# Designing a minibinder against PTS glucose transporter subunit IIA

The starting design is a helical minibinder of 76 residues, modelled against PTS glucose transporter subunit IIA from Sporomusaceae bacterium SG130.

Target sequence: MFGLFSKKSQLLAPLDGSVIAIDQVPDAVFAQKTVGDGAAIADVTGDLVCAPADGSLEMVFHTNHAFVVKTTDELEVLVHIGINTVELKGQGFERLVEPGTAVKAGQPIIRIDRSVILGAGLSLVTPVVITNGALLSSLEAAVGKTVKAGQDMLLSYKQK

Starting design: MRYTAQEIHRVAEAGLRALKSMPPADRRESRAIVKRLRQILDRMAAGELSEGFSDIIAVTIARLIRRLLELIEKNQ

Structure prediction before any mutation:
Amino acid sequence: MFGLFSKKSQLLAPLDGSVIAIDQVPDAVFAQKTVGDGAAIADVTGDLVCAPADGSLEMVFHTNHAFVVKTTDELEVLVHIGINTVELKGQGFERLVEPGTAVKAGQPIIRIDRSVILGAGLSLVTPVVITNGALLSSLEAAVGKTVKAGQDMLLSYKQK
Amino acid sequence: MRYTAQEIHRVAEAGLRALKSMPPADRRESRAIVKRLRQILDRMAAGELSEGFSDIIAVTIARLIRRLLELIEKNQ
Repeated sequence: MFGLFSKKSQLLAPLDGSVIAIDQVPDAVFAQKTVGDGAAIADVTGDLVCAPADGSLEMVFHTNHAFVVKTTDELEVLVHIGINTVELKGQGFERLVEPGTAVKAGQPIIRIDRSVILGAGLSLVTPVVITNGALLSSLEAAVGKTVKAGQDMLLSYKQK
Repeated sequence: MRYTAQEIHRVAEAGLRALKSMPPADRRESRAIVKRLRQILDRMAAGELSEGFSDIIAVTIARLIRRLLELIEKNQ
């Protein structure tokens, strides 16, 4: 019996913490999947936000609180660091890689200062969503796991 | 690029009209895109999209519309 049917691909956790389901994000736009399906990192303990996959850094928002990686298999993955963190106007965020650059899974993209973000009263919960999920036949999140940035799987998926 | 609600609505309707000319995979993708655009329109009308997400939503809309127009054009 041939045991291999199709190869699943994965997105790595971009940030140290615990994995929660997307519907547990404390913002309805993410929780209702308006931006896309995915998961989030809660209980954030790290300061480096890494690329979730090999690909291209398509966009970094000018306030450095979010970025988009286009994976080598054409997924568009948004990493949005914290909730309402655009309000910090870049304070507490340092861009490490410019858009248009090829990136590797686990490569640091943004460095954060958690004390600045938390000191402003903002959540560090970090949604990771696929904005072009119509390409997928399956998407599974490692909900309930503790993960290390660039090392542990966050999402596994198959394309159609 | 930013699209008005009327422009988003028009592209979504064009996508629905084009479904009959599409192979099954393209039809499924196009339906999913239209559903996403309609969800965004509903939230815009309800005033539920915060200023903090405006650039992210604009990028999302632009990418969805571009892909839908490609699917329509490909299957004309």

Helix 3 of the binder supplies most of the interface. Its Phe53 lies against target Asp27 and Val29, Asp55 against Phe61, Ile57 against Val29, and Val59 against Met59 and Phe61. Binder Ile56 sits among target Val35, Phe61, Leu78 and His80, and binder Arg63 forms salt bridges with Glu58 and Glu76. From helix 2, Arg36 hydrogen bonds to the target backbone at Thr34 and Val35, and Arg43 to target Gln32 and Thr34.

All structures and effects on binding here are computed predictions, not laboratory measurements.

## Round 1: R36Y/R63K/L64E

When you put R36Y/R63K/L64E into the binder, predicted affinity for the target falls. The substitutions replace both Arg36, with its hydrogen bonds, and Arg63, with its salt bridges, and put an acid where Leu64 grazes target Thr131. The variant cannot be placed reliably, so its new contacts are unknown.

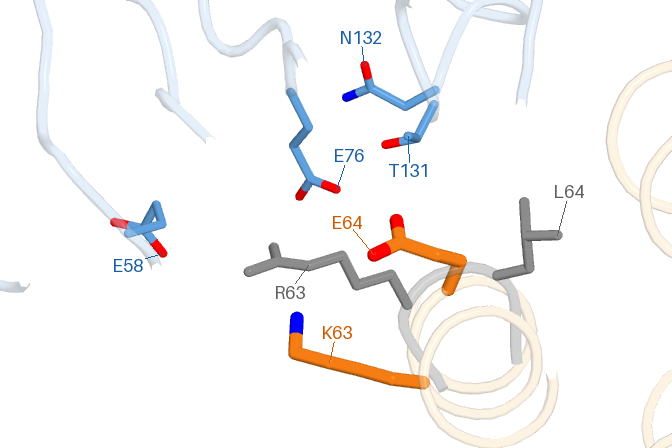
R63K/L64E laid onto the earlier design's pose near target Glu58, Glu76 and Thr131, with old side chains gray, new ones orange and target residues blue. These views use one predicted model apiece and draw its polar contacts as dashes; only those that persist from model to model count as bonds in the text.

## Round 2: R63N

R63N, compared with the best design so far, is predicted to reduce affinity. Asparagine is short and neutral, so it cannot reproduce the salt bridges from binder Arg63 to target Glu58 and Glu76. No dependable pose emerges, but the starting design appears to rely on this arginine.

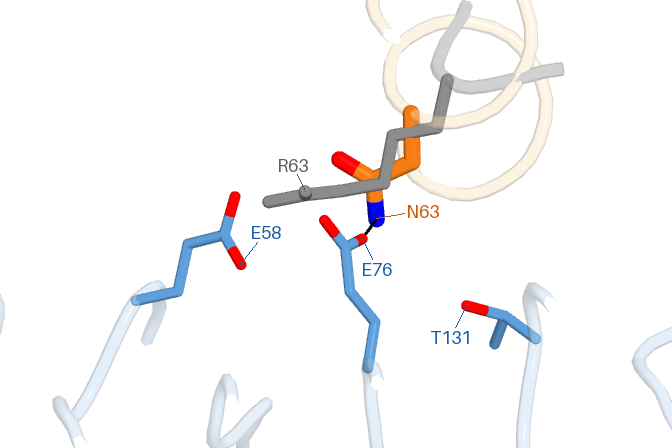
R63N beside target Glu58, Glu76 and Thr131.

## Round 3: A32S/F53M/R63E

Where A32S/F53M/R63E is made, this binder's predicted affinity drops. Beforehand, binder Ala32 only brushes target Ala134, while Phe53 rests on Asp27 and Val29. A glutamate at 63 could repel target Glu58 and Glu76, though the pose is uncertain and the three effects cannot be separated.

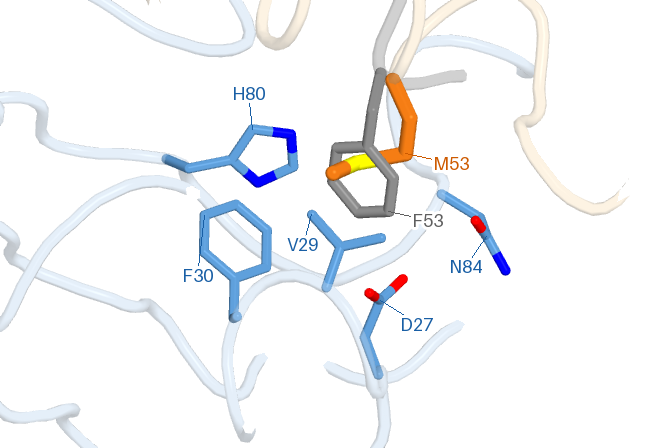
F53M near target Asp27, Val29 and Phe30.

## Round 4: I56T

Putting I56T into the binder lowers its modelled affinity. Ile56 occupies a largely hydrophobic patch formed by target Val35, Phe61, Leu78 and His80. The smaller, more polar threonine probably gives too little packing in this design, although there is no reliable pose to confirm it.

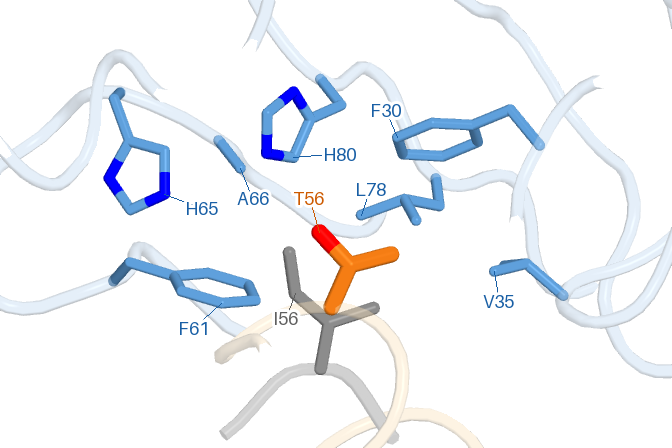
I56T among target Val35, Phe61, Leu78 and His80.

## Round 5: I40T/L49A/I56M

Against the best design so far, I40T/L49A/I56M is predicted to weaken binding. Binder Ile40 and Leu49 make only glancing contact with target Thr34 and Val29, respectively. That makes the exchange of well-packed, branched Ile56 for flexible methionine a plausible cause, but the variant's placement is unresolved. The starting design stays.

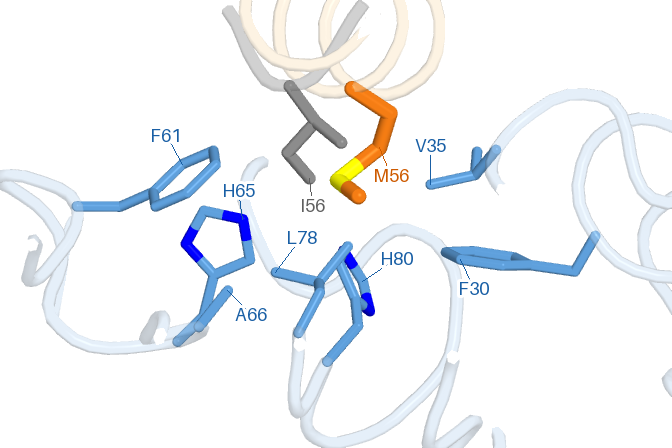
I56M surrounded by target Phe30, Val35, Phe61 and His80.

## Round 6: G52D/F53D

With G52D/F53D, predicted affinity climbs sharply. Binder Gly52, early in helix 3, has no lasting target contact. Asp52 hydrogen bonds to target His65 and His80 and to the backbone of Asn84 and Thr85, and lies against Asn84 and Val86. Histidines and backbone amides can donate hydrogen bonds, which suits a carboxylate.

Binder Asp53 still touches Val29 but brings a like charge near target Asp27, so Asp52 is the likelier source of the gain, though neither is tested alone. Elsewhere, binder Glu51 now meets Val86, and Arg43 loses its hydrogen bonds. Both substitutions carry forward.

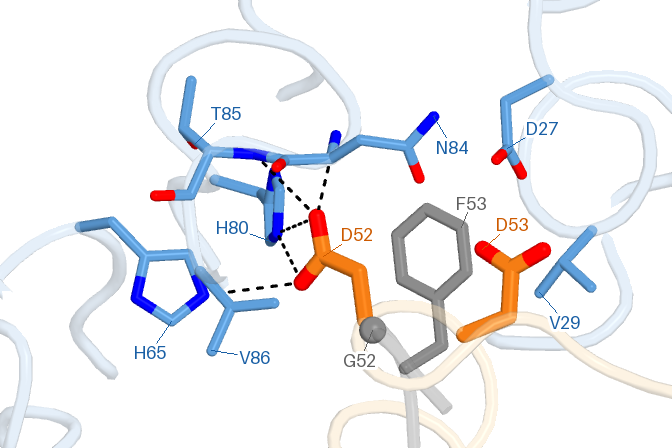
G52D/F53D with target Asp27, Val29, His65, His80 and Asn84.

## Round 7: E51L

When you put E51L into the binder, computed affinity falls steeply. Glu51 rests on target Val86, whereas leucine finds no steady partner. Its neighbour Asp52 also loses the hydrogen bonds to target His65 and His80, although binder Arg43 regains its own. Glu51 may help hold this end of helix 3 in position.

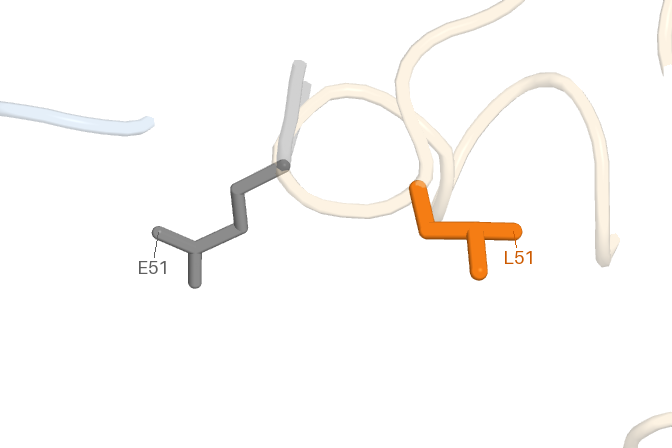
E51L with the old binder laid onto the new pose and no target residue close enough to draw.

## Round 8: E29L/V59N

E29L/V59N is predicted to bind far more weakly than the best design so far. On helix 2, Leu29 trades a faint contact with target Leu135 for packing against Ala134. On helix 3, Asn59 keeps target Phe61 but loses Met59. A polar amide probably suits these hydrophobic residues poorly, though either substitution could be responsible.

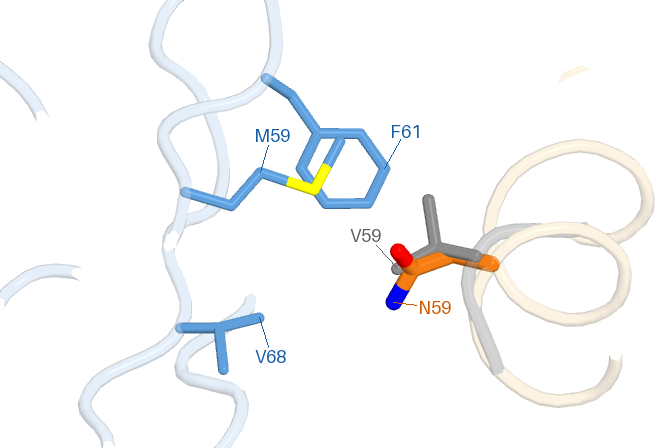
V59N beside target Met59, Phe61 and Val68.

## Round 9: R63Y

Where R63Y is made, predicted affinity is roughly preserved. The arginine's salt bridges disappear, but tyrosine lies against target Met59, Val68 and Glu76 and hydrogen bonds to Glu76. The pose shifts, and binder Asp52 loses its bond to His65. New packing may offset these losses, suggesting that position 63 can do without a charge in this design. The substitution is not kept.

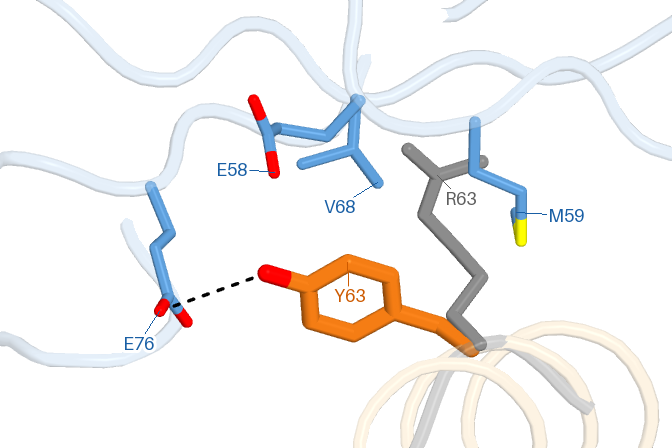
R63Y near target Glu58, Met59, Val68 and Glu76, with the old binder laid onto the new pose.

## Round 10: R43F/D52R

Introducing R43F/D52R makes modelled affinity fall a long way. Binder position 43 moves from target Thr34 to Ala28 and Val29. Arg52 hydrogen bonds to target Asn84 and gains a salt bridge with Glu87, but gives up His65 and His80. Arginine cannot accept hydrogen bonds as aspartate does, which probably contributes to the loss.

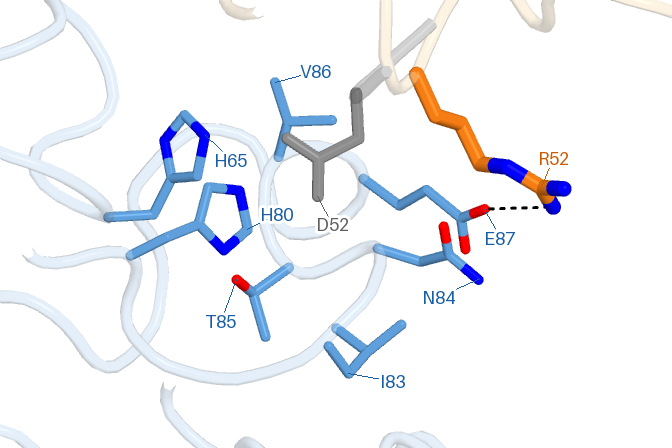
D52R with target His65, His80, Asn84 and Glu87.

## Round 11: D55W

D55W, compared with the best design so far, is predicted to reduce affinity. Binder Asp55 only skims target Phe61 and Val86, while tryptophan settles against His62. The contacts do not explain the decline.

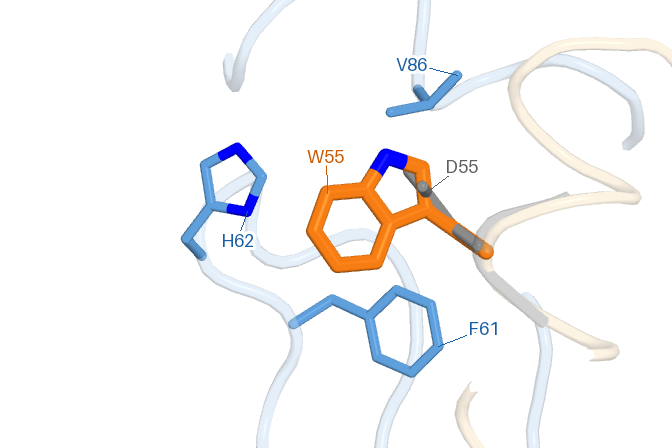
D55W near target Phe61, His62 and Val86.

## Round 12: T60V

Where T60V is made, this binder's expected affinity climbs. Valine has nearly the shape of threonine, with a methyl in place of the hydroxyl. It keeps the contact with target Val35 and adds Thr131, suggesting that this spot under helix 3 prefers a nonpolar group. T60V carries forward.

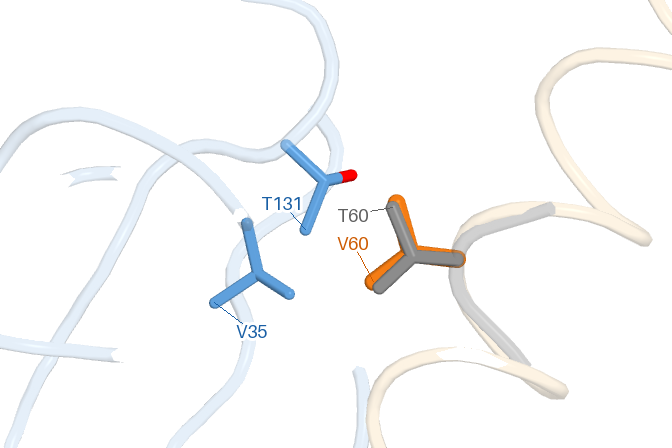
T60V against target Val35 and Thr131.

## Round 13: R36Q/D55E/R63M

When you put R36Q/D55E/R63M into the binder, predicted affinity rises. Arg36 by now only grazes the target, whereas Gln36 hydrogen bonds to the backbone of Thr131. The longer binder Glu55 reaches Phe61. Binder Met63 gives up the salt bridges, keeps target Val68 and adds Thr131. Any of these could contribute, and all three carry forward.

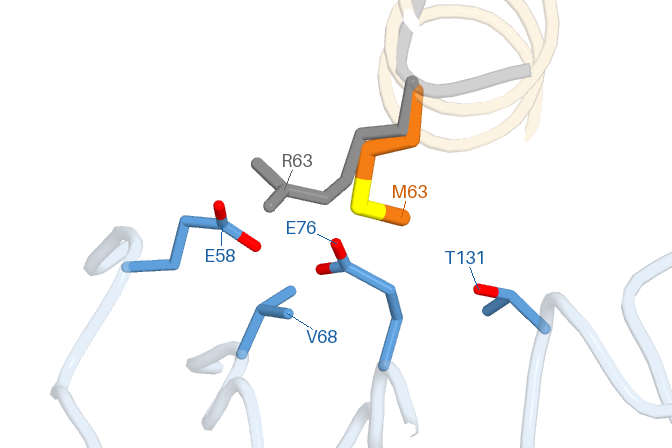
R63M among target Glu58, Val68, Glu76 and Thr131.

## Round 14: E51S/D52E/E55D

Relative to the best design so far, E51S/D52E/E55D is predicted to reduce affinity greatly. The shorter Ser51 and Asp55 lose hold of target Val86 and Phe61, respectively. Binder Glu52 keeps both histidine bonds and binds the target backbone from Asn84 to Val86. The lost flanking contacts may be the cause, or the longer acid may fit less comfortably despite its hydrogen bonds.

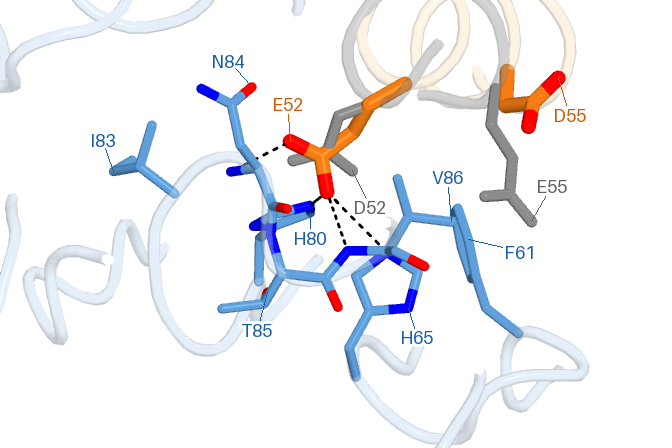
D52E/E55D with target Phe61, His65, His80, Asn84 and Val86.

## Round 15: Q36F/I56Y

With Q36F/I56Y, computed affinity drops sharply. A phenylalanine side chain cannot make Gln36's hydrogen bond to target Thr131, and tyrosine may be too bulky for Ile56's place among target Phe30, Val35 and His80. Both explanations are tentative, since the variant has no trustworthy pose.

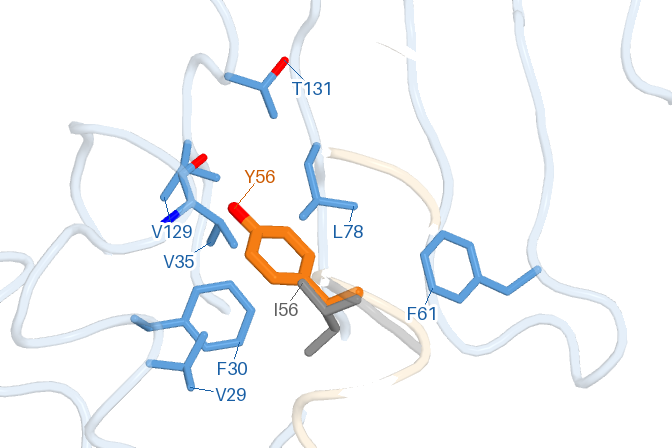
I56Y laid onto the earlier design's pose near target Phe30, Val35, Phe61 and Leu78.

## Round 16: Q36R/S50T

When Q36R/S50T goes into the binder, predicted affinity falls. Arg36 keeps the bond to the target backbone at Thr131, and loop residue Thr50 turns a marginal contact with target Asn84 into a hydrogen bond. Binder Arg43 also gains hydrogen bonds, but Glu29 parts from target Leu135 and Val60 from Thr131. The lost packing may outweigh the added polar contacts.

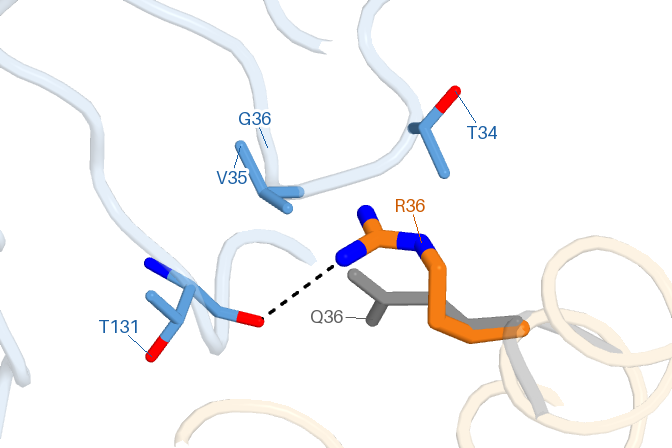
Q36R beside target Thr34, Val35, Gly36 and Thr131.

## Round 17: V34I/I56T

V34I/I56T, compared with the best design so far, is predicted to leave affinity about the same. Binder position 34 has no steady target contact either way. Thr56 keeps target Phe30 and Val35 but loses His80. The contrast with round 4 may mean that the interface built since then tolerates a smaller residue, or that Ile34 compensates indirectly. Neither substitution is kept.

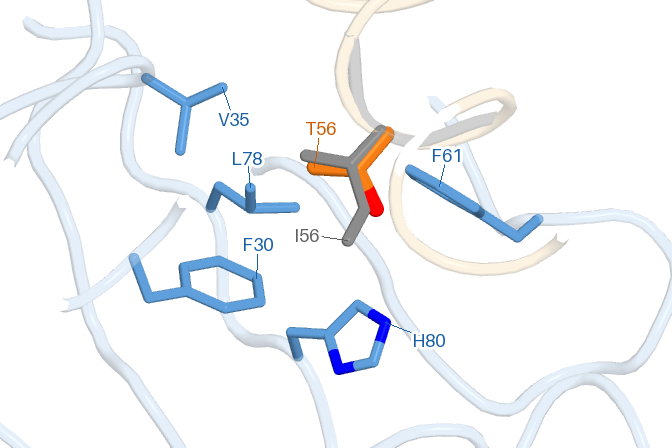
I56T among target Phe30, Val35 and His80.

## Round 18: D53V/V59A

Where D53V/V59A is made, modelled affinity declines. Binder Val53 keeps the contact with Val29 and removes the like charge near target Asp27, while Ala59 still touches target Met59 and Phe61. The contacts show no clear cause, although alanine may cover that hydrophobic surface less fully.

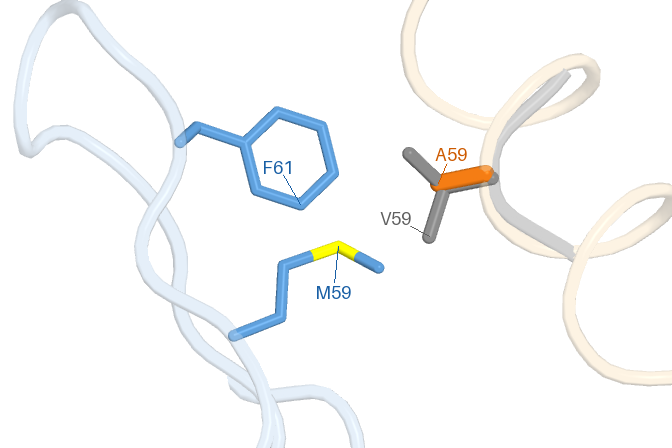
V59A against target Met59 and Phe61.

## The best design

The best design overall comes from round 13 and carries R36Q/G52D/F53D/D55E/T60V/R63M. It is predicted to bind far better than the start, and its interface is modelled with confidence.

Final sequence: MRYTAQEIHRVAEAGLRALKSMPPADRRESRAIVKQLRQILDRMAAGELSEDDSEIIAVVIAMLIRRLLELIEKNQ

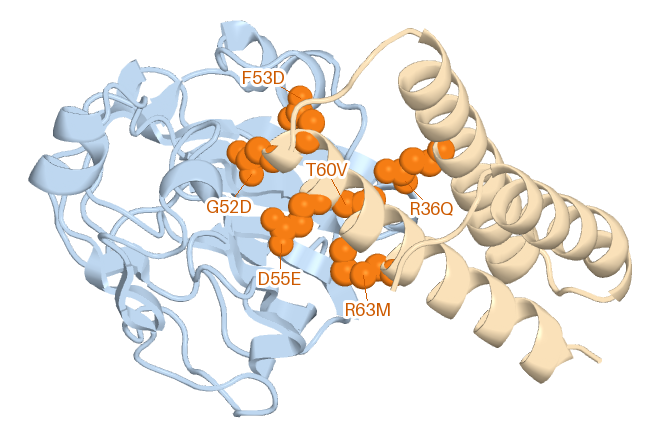
The final complex, with the target pale blue, the binder pale orange and side chains that differ from the start as orange spheres.

## What this target wants from a binder

The predictions favor a helix with a polar anchor at one end. Aspartate at binder position 52 hydrogen bonds to target His65, His80 and the Asn84 backbone, flanked by Glu51 on target Val86 and Glu55 on Phe61. Leucine at 51 and tryptophan at 55 are best avoided, and the combinations containing arginine or glutamate at 52 fare much worse.

Further along, the predictions favor medium-sized hydrophobic side chains: Ile56 against target Phe30, Val35 and His80, Val59 against Met59 and Phe61, and Val60 against Val35 and Thr131. Threonine at 56 is tolerated only in the later design, alongside V34I. Methionine or tyrosine at 56 and asparagine or alanine at 59 appear only in poorer variants, always with other substitutions.

Binder position 63 depends on context. Every replacement of its arginine in the starting design accompanies a predicted loss. Once G52D/F53D is present, tyrosine is tolerated and methionine is part of the best design, where binder Arg66 pairs with target Glu58 and Glu76. On helix 2, the favored design has Gln36 bonded to the target backbone at Thr131. Extra hydrogen bonds do not ensure a predicted gain, so the existing packing is worth preserving.